The target is a bacterial short-chain dehydrogenase.

Target sequence: MALLPHLKQGSKVANITSRMGSIADNGSGGYYGYRMSKAALNIASVSLAKDLLPKGVAVGIIHPGFVQTDMVGGAGDISADTAASRIKTRIDELTLETSGTFWHSNGEVLPW

Starting antibody Fv, with heavy (H:) and light (L:) chains each numbered sequentially: VH: QVQLQQSRAELARPGASVKMSCKASGYTFTIYFMQWVKQRPGQALEWIGYIDMRSGTTKNNQKFKDKATLTADKSSSTAYMQLSSLTSDDSAVYYCARGFKFPTYWGQGTTLTVSS VL: DIVLTQSPAILSVTPGDSVSLSCRASQSIYIYLHWYQQRSHESPRLLITYAQFLASGIPSRFSGNGSGTDFTLNINSVETEDFGMYFCQQSDNHPLTFGGGTKLEIK

Here is the predicted structure of the unmutated complex.
């Protein structure tokens, strides 16, 4: 929480998480460590959103999409440039009203 | 700048149906939720429900579940509300309003008068 | 349903007076309380979000405070354009509900 003294009304925080942290969307199982880490980030981000709301700070909780990276050997649905652009759009559009919502970078609301 | 243009005043007979519209302009893409609110003179404002303009998904106040049907035409950025089986209790001003969790910007309202 | 009770129902004042309008919720709604102004023959206009944050374009003579069940809208030095109805509205739970309103009128 070292950033809290620097956040003020109008500030935005974006946490990049994963659809794989969704309990409702977990149809395939597996990936225990990864799913647990992203579920933990999701709930921590929701708590942060609630704590920062009285300070006028919005928190975005964003799944980037299945991104083509070296880590997945080029597999993936979208390029890194496309993912970055979509994430920027979500952050630009983030408001106190939409704070604490779980988003796909494409603009869809994801289930927890 | 966001603009919401609602359809003109309606006069209807009991038992009929009416469909009113709310056309949005000035939006950039993101969250397109349209809220609907009923206002009768001397009574509290009543939330009818909302529609997600992108997906067509709706949430209705249980009080209006058999009265109001919310739809949208994404290509024309227009939301619709159909009121069925009209009675004199349906006489009111009906507002559309943009907003994700609650109304943030309101249309000018459509007055509905139901008389025999 | 969450009931919002506004008081007073009518508040008669002279321009330049400062006033406070009350909204009380039937259960805790944290800070999920919003304020609207409705002038005669106009649609509602958002004034305050989340109990305290001024909406875009709203003059600084408006302010809000409160949390839980008790909320206040303050108007410092009422101007002639401020006369009309004021509504609170909660977004803590569905259905969304509105208070019955306070009419601010010229004495």
């Amino acid at each position: 929480m070292a950033l809290l003294p620097h956040l003020k009304q109008g500030s935005k925080v974006a946490n990049i998480t994963s659809r794989m942290g969704s309990i409702a969307d977990n149809g395939s199982g597996g990936y225990y460590g990864y799913r647990m880490s992203k579920a933990a980030l999701n709930i921590a981000s929701v708590s942060l959103a609630k704590d920062l709301l009285p300070k006028g700070v919005a928190v975005g909780i964003i799944h980037p999409g299945f991104v083509q990276t070296d880590m997945v050997g080029g597999a993936g649905d979208i390029s890194a440039d496309t993912a970055a652009s979509r994430i920027k759009t979500r952050i630009d559009e983030l408001t106190l009203e939409t704070s604490g919502t779980f988003w796909h970078s494409n603009g869809e609301v994801l289930p927890w | 700048q966001v603009q919401l243009q609602q359809s003109r005043a309606e006069l209807a007979r009991p038992g009929a149906s009416v469909k009113m519209s709310c056309k949005a302009s000035g939006y950039t893409f993101t969250i397109y939720f349209m809220q609907w609110v009923k206002q009768r003179p001397g009574q509290a404002l009543e939330w009818i429900g909302y529609i997600d303009m992108r997906s067509g998904t709706t949430k209705n106040n249980q009080k209006f579940k058999d009265k109001a049907t919310l739809t949208a035409d994404k290509s024309s950025s227009t939301a619709y509300m159909q009121l069925s089986s009209l009675t004199s209790d349906d006489s009111a001003v009906y507002y559309c309003a943009r907003g994700f969790k609650f109304p943030t910007y309101w249309g000018q309202g459509t007055t509905l008068t139901v008389s025999s | 349903d969450i009931v919002l009770t506004q008081s007073p129902a009518i508040l008669s004042v002279t321009p330049g007076d400062s006033v406070s309008l009350s909204c009380r919720a039937s259960q805790s709604i944290y800070i999920y309380l919003h304020w609207y102004q409705q002038r005669s023959h106009e649609s509602p206009r958002l004034l305050i979000t989340y109990a305290q944050f001024l909406a875009s374009g709203i003059p600084s003579r408006f302010s809000g405070n409160g949390s839980g069940t008790d909320f206040t809208l303050n108007i410092n030095s009422v101007e002639t354009e401020d006369f009309g109805m004021y509504f609170c509205q909660q977004s803590d739970n569905h259905p969304l509900t509105f208070g019955g309103g306070t009419k601010l009128e010229i004495k």

Every structure and binding outcome here was computed, and none was measured.

The first variant combined H:Thr104 to Asp, L:Tyr30 to Leu and L:Phe53 to His. The first two residues only grazed the target, whereas L:Phe53, in CDR-L2, lay against its Gln9, Pro54, Gly56 and Leu96 (target residues carry no prefix). Together, the mutations pushed predicted binding sharply downward from the baseline, the best design so far. No reliable pose emerged. Histidine may have been too polar for that patch, or the aspartate repelled by nearby Glu97.

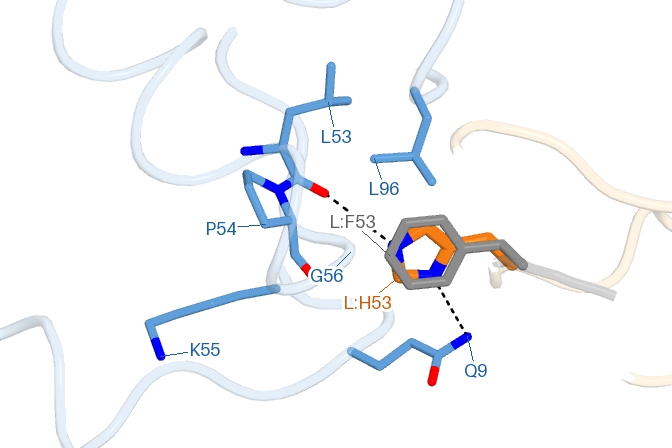
L:Phe53 to His beside Gln9, Pro54 and Leu96, with the old side chain gray, the new one orange and target residues blue. These views use one predicted model apiece and draw its polar contacts as dashes; the text goes by what most predictions agree on, which may be fewer bonds.

The next mutations were H:Phe29 to Gly, L:Tyr30 to Pro and L:Phe53 to Trp. The old residues respectively brushed Glu93, brushed Lys50 and Pro54, and covered the Pro54 and Leu96 patch. Once these were introduced, the design became a weaker binder in the model. Tryptophan kept the patch, reached Lys55 and hydrogen-bonded to the Leu53 backbone, but the proline made no lasting contact and H:Phe100 lost its packing on Glu97. Glycine and proline may have unsettled their loops.

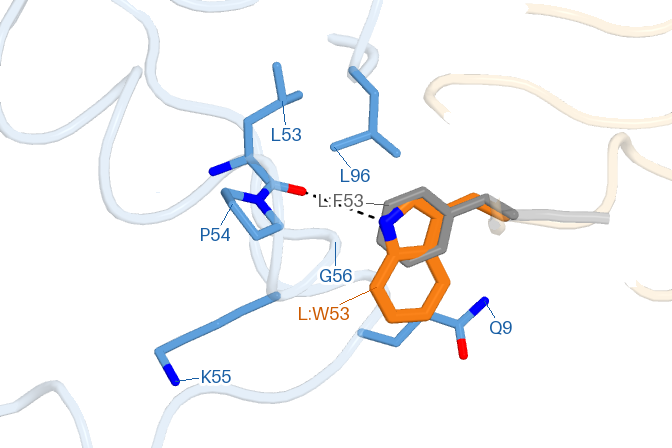
L:Phe53 to Trp among Leu53, Pro54, Lys55 and Leu96.

Another variant carried H:Arg54 to Ser, H:Gly99 to Asn and H:Phe100 to Asn. The arginine had hydrogen-bonded to the Gly107 backbone, and the glycine skimmed Glu97. H:Phe100, in CDR-H3, had rested on Glu97, Thr98 and Thr101, with a backbone hydrogen bond to Glu97. This variant was predicted to bind far less tightly than the baseline. It had no dependable pose, perhaps because small polar residues supplied neither the ring's surface nor the arginine's reach.

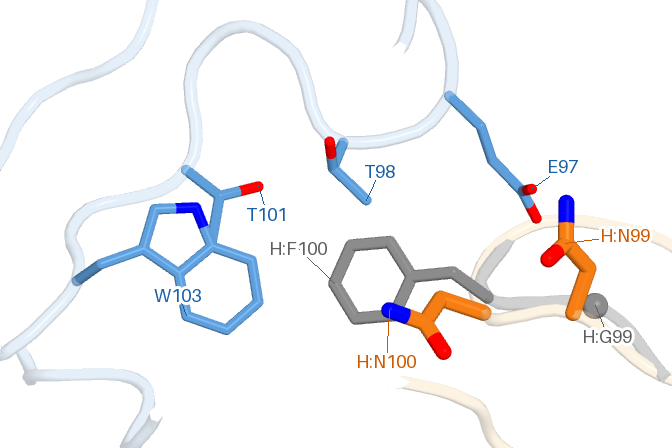
H:Phe100 to Asn and H:Gly99 to Asn, overlaid on the earlier pose, near Glu97, Thr98 and Thr101.

H:Thr30 to Ser and H:Ile31 to Thr came with H:Phe100 to Asn and L:Phe53 to Tyr. Besides the two interface rings, this replaced CDR-H1 residues that had hydrogen-bonded to Glu93 and leaned on Thr98 and Trp103, respectively. The computed call was much worse. The complex could not be placed with confidence. Each mutation removed nonpolar surface or added a polar group, which plausibly weakened packing at several places at once.

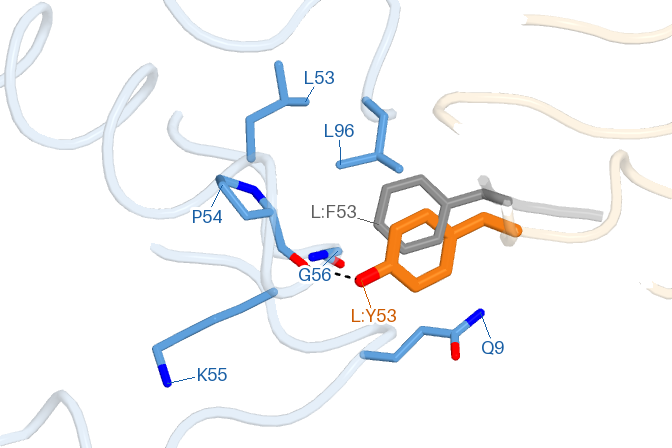
L:Phe53 to Tyr near Gln9, Pro54, Gly56 and Leu96.

The fifth variant joined H:Phe29 to Met, H:Phe100 to Ile, L:Tyr32 to Leu and L:Tyr50 to Phe. H:Phe29 had been marginal, while H:Phe100 sat on the Glu97 loop. L:Tyr32 had hydrogen-bonded to Lys50 and touched Leu53, and L:Tyr50 lay across Leu53, Leu96 and Glu97. Taken as a whole, the variant was expected to bind about as tightly as the baseline, and it was not kept. L:Phe50 preserved the tyrosine's packing, suggesting that the hydroxyl was dispensable. H:Ile100 kept only the backbone bond and L:Leu32 lost Lys50, losses possibly offset by new contacts from H:Thr30, H:Thr104 and L:Tyr30.

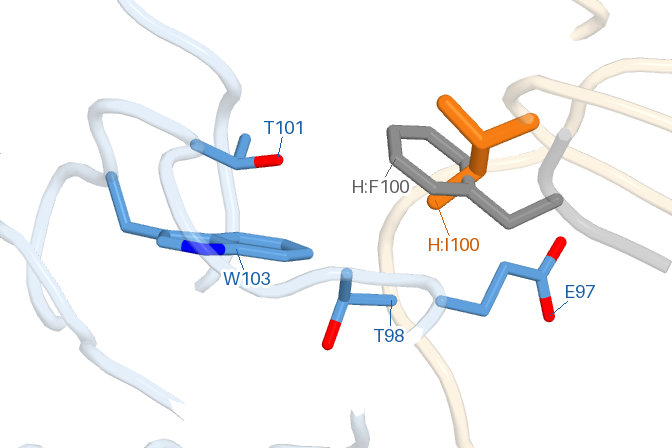
H:Phe100 to Ile beside Glu97, Thr98, Thr101 and Trp103.

Next came H:Thr30 to Trp, L:Ile31 to Phe, L:Tyr50 to Lys and L:Phe53 to Asp. The threonine had engaged Glu93, L:Ile31 had packed against the helical residues Leu53 and Pro54, and the two rings had shared Leu96. The set drove predicted binding steeply downward. No credible pose remained. Charges on a largely nonpolar patch would be costly to strip of water, and the two new rings may have crowded their sites.

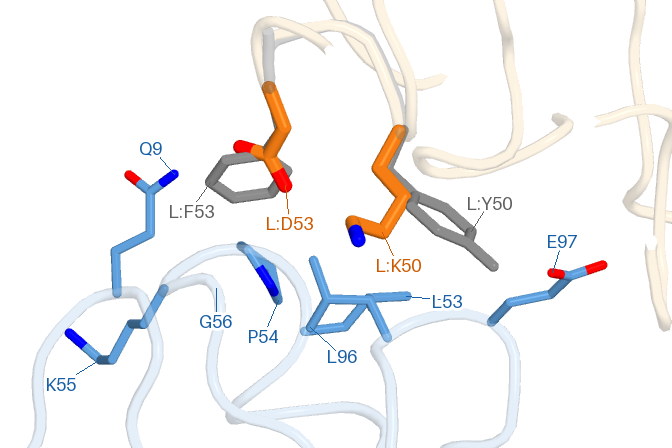
L:Phe53 to Asp and L:Tyr50 to Lys, overlaid on the earlier pose, by Leu53, Pro54 and Leu96.

H:Thr30 to Tyr, L:Ile31 to Thr and L:Tyr50 to Asn altered the contact with Glu93 and two residues that had pressed on Leu53. With these in place, the design became a far weaker binder in the prediction. Its position on the target was uncertain. Threonine and asparagine probably offered Leu53 too little hydrophobic surface, though the bulky tyrosine could also have contributed.

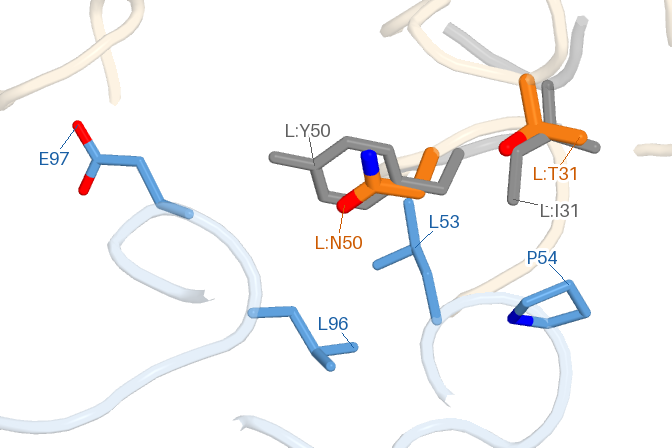
L:Tyr50 to Asn and L:Ile31 to Thr near Leu53, Pro54 and Leu96.

A further variant comprised H:Phe100 to Leu, L:Ile31 to Thr and L:Phe53 to Arg, replacing the packing on the Glu97 loop and on both sides of Pro54. It was modelled as binding much less tightly than the baseline, with no trustworthy pose. Since an aliphatic residue had been tolerated at H:100 in the fifth variant, the polar light-chain replacements were the likelier cause.

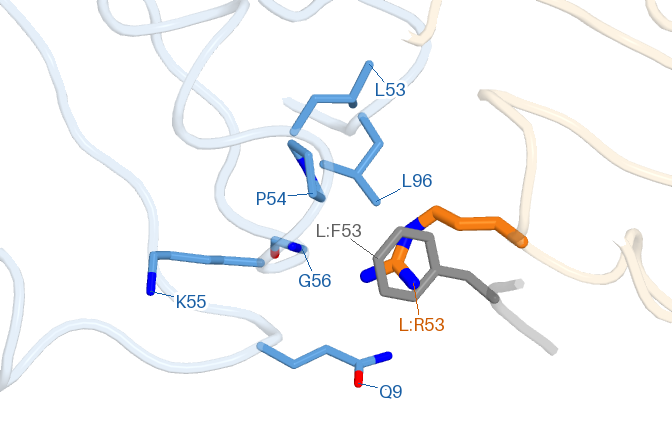
L:Phe53 to Arg near Gln9, Pro54, Gly56 and Leu96.

H:Thr104 to Val and L:Tyr30 to Gln, both at lightly touching positions, accompanied L:Gln52 to Arg, where glutamine had hydrogen-bonded to the Pro54 backbone. The predicted verdict was no real difference, and the baseline stood. Arginine preserved the bond, as another long donor could. Valine packed on Glu97, while L:Gln30 made no steady contact and H:Phe100 lost Thr98, so small gains and losses may have cancelled.

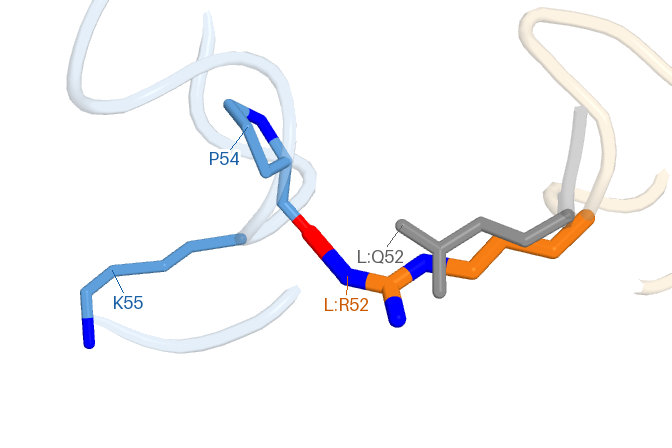
L:Gln52 to Arg beside Pro54 and Lys55.

The tenth variant brought together H:Thr30 to His, H:Phe100 to Arg and L:Ile31 to Phe, at residues that had met Glu93, the Glu97 loop and Leu53, respectively. Taken as a unit, it was expected to bind less tightly than the baseline. No pose was secure enough to show why. Arginine near a glutamate evidently did not rescue the set, and rings may have fitted poorly in place of the compact, branched side chains.

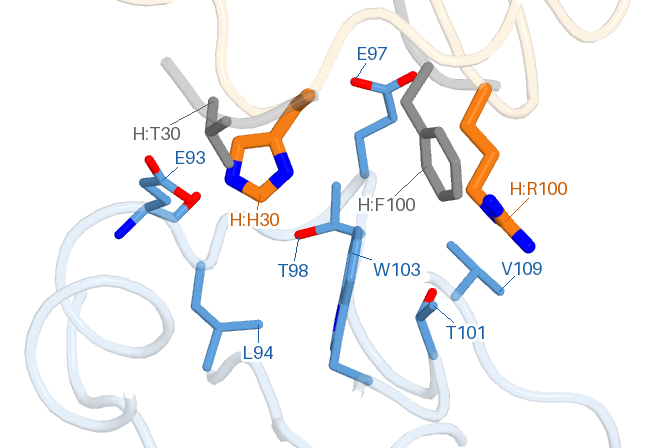
H:Phe100 to Arg and H:Thr30 to His near Glu93, Glu97 and Trp103.

H:Gly99 to Leu and H:Phe100 to Ile were then combined with L:Ile31 to Asn and L:Tyr50 to Val. The heavy pair had adjoined Glu97, and the light pair had covered Leu53. These mutations sent predicted binding far downward and left no convincing pose. H:Ile100 had been tolerated before, so suspicion fell on the thinner cover over Leu53 or on a side chain crowding the glycine's place.

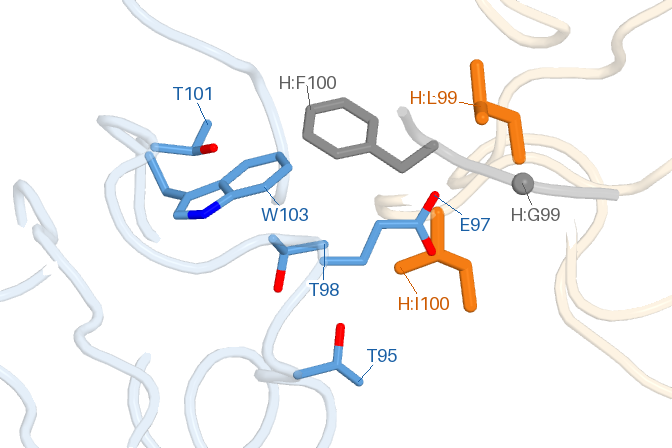
H:Phe100 to Ile and H:Gly99 to Leu, overlaid on the earlier pose, near Glu97, Thr98 and Thr101.

Another set consisted of H:Asp52 to Asn, H:Lys101 to Arg and L:Gln52 to Phe. The aspartate had no stable contact, the lysine bonded to Glu97 through its own backbone, and the glutamine bonded to the Pro54 backbone. Once these were introduced, the design became a tighter predicted binder and the new baseline. H:Arg101 hydrogen-bonded to Thr101 and the backbones of Glu97 and Ser99, a network suited to guanidinium's multiple donors. H:Arg54 added contacts with Asn106 and Gly107, and H:Phe100 reached Trp103. Neither H:Asn52 nor L:Phe52 held a steady contact, making the arginine a plausible but unproven source of the gain.

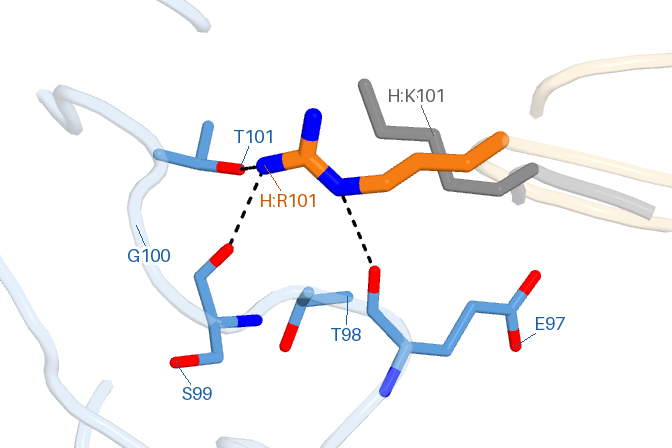
H:Lys101 to Arg beside Glu97, Ser99 and Thr101.

On that background came H:Phe29 to Ser, H:Thr57 to Lys, L:Ile31 to Leu and L:Asp92 to Asn. Only the isoleucine had steadily touched the target, at Leu53 and Pro54. This variant was predicted to bind more tightly than the baseline, and replaced it. Leucine kept both contacts, while the other three made no firm ones. H:Tyr32 gained Glu93 and Trp103, as H:Ile31 lost Trp103 and L:Tyr30 lost Pro54. The contacts did not clearly explain the result, although added positive charge may have suited the target's nearby glutamates.

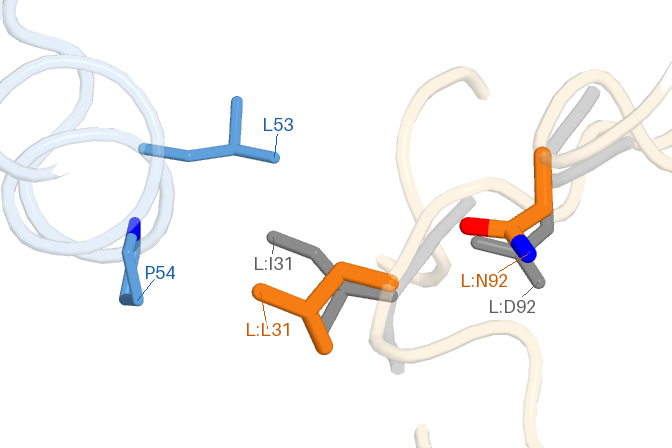
L:Ile31 to Leu and L:Asp92 to Asn, with Leu53 and Pro54.

H:Tyr32 to Lys, H:Arg54 to Lys and H:Pro103 to Ala followed. The tyrosine had hydrogen-bonded to Glu93 and packed on Trp103, the arginine had held the Asn106 and Gly107 backbones, and the proline had no regular partner. The computed call was better, and all three were carried forward. H:Lys54 kept only the Asn106 bond, and the other two made no lasting contact. However, H:Phe33 now met Trp103, and H:Arg101 and H:Phe102 packed on Glu97. The benefit may have been indirect, with the heavy-chain loops settling differently.

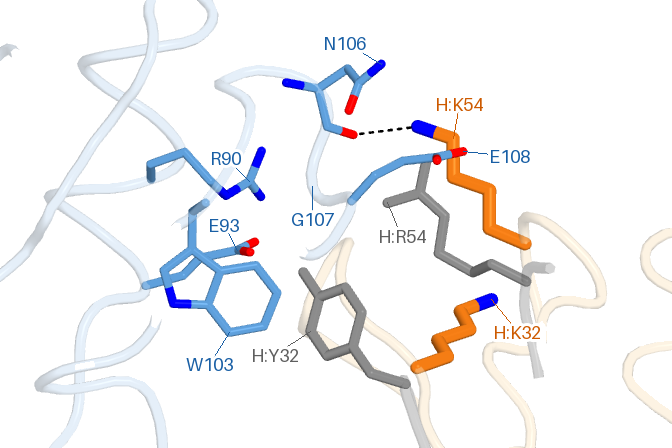
H:Tyr32 to Lys and H:Arg54 to Lys near Glu93, Trp103, Asn106 and Gly107.

H:Ser55 to Thr was tried with L:Tyr30 to Asp and L:Tyr50 to Asp. The serine had grazed Glu108. L:Tyr30 now packed on Lys50 and bonded to its backbone, while L:Tyr50 covered Leu53 and Leu96 and bonded to the latter's backbone. Taken in full, the variant was expected to bind far less tightly than the baseline, and was set aside. It lacked a reliable pose, probably because aspartates removed aromatic packing and brought negative charge near Asp51 and Glu97.

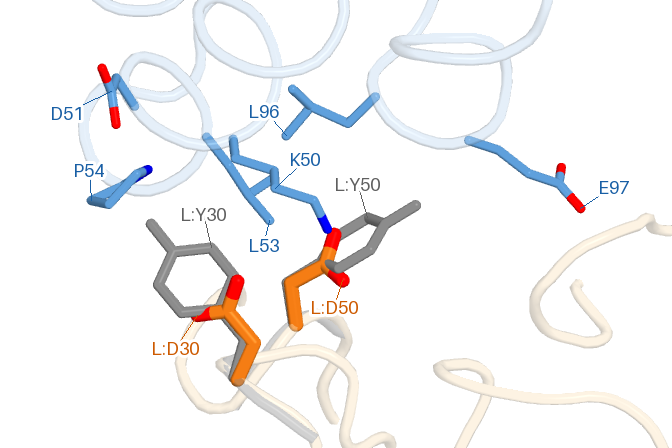
L:Tyr30 to Asp and L:Tyr50 to Asp, overlaid on the earlier pose, near Lys50, Leu53, Leu96 and Glu97.

The best design was therefore the fourteenth variant, which included the mutations of the twelfth and thirteenth. It was predicted to bind far better than the start, with a moderately confident interface in which H:Lys57 also formed a salt bridge with Glu108 and L:Phe52 packed on Pro54.

Final sequence: VH: QVQLQQSRAELARPGASVKMSCKASGYTSTIKFMQWVKQRPGQALEWIGYINMKSGKTKNNQKFKDKATLTADKSSSTAYMQLSSLTSDDSAVYYCARGFRFATYWGQGTTLTVSS VL: DIVLTQSPAILSVTPGDSVSLSCRASQSIYLYLHWYQQRSHESPRLLITYAFFLASGIPSRFSGNGSGTDFTLNINSVETEDFGMYFCQQSNNHPLTFGGGTKLEIK

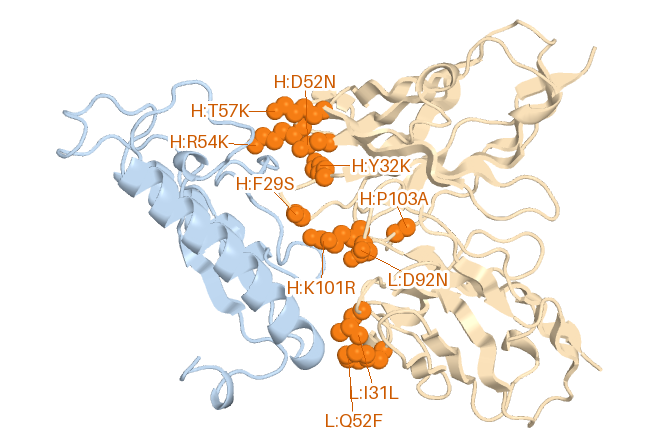
The final complex, with the target pale blue, the binder pale orange and side chains differing from the start as orange spheres.

The predictions favored nonpolar light-chain cover over Leu53, Pro54 and Leu96: leucine or isoleucine at L:31, tyrosine or phenylalanine at L:50, and phenylalanine at L:53. On the heavy chain, they favored threonine at H:30 against Glu93, isoleucine at H:31 and phenylalanine at H:100 toward Trp103, and arginine at H:101 bonding to the loop from Glu97 to Thr101. Long, positive side chains at H:54 and H:57 suited the Asn106 backbone and Glu108. They disfavored polar or charged replacements on the nonpolar patch, rings at H:30 or L:31, side chains at H:99 and added aspartates near the interface. Because mutations always came in groups, each preference remained an inference.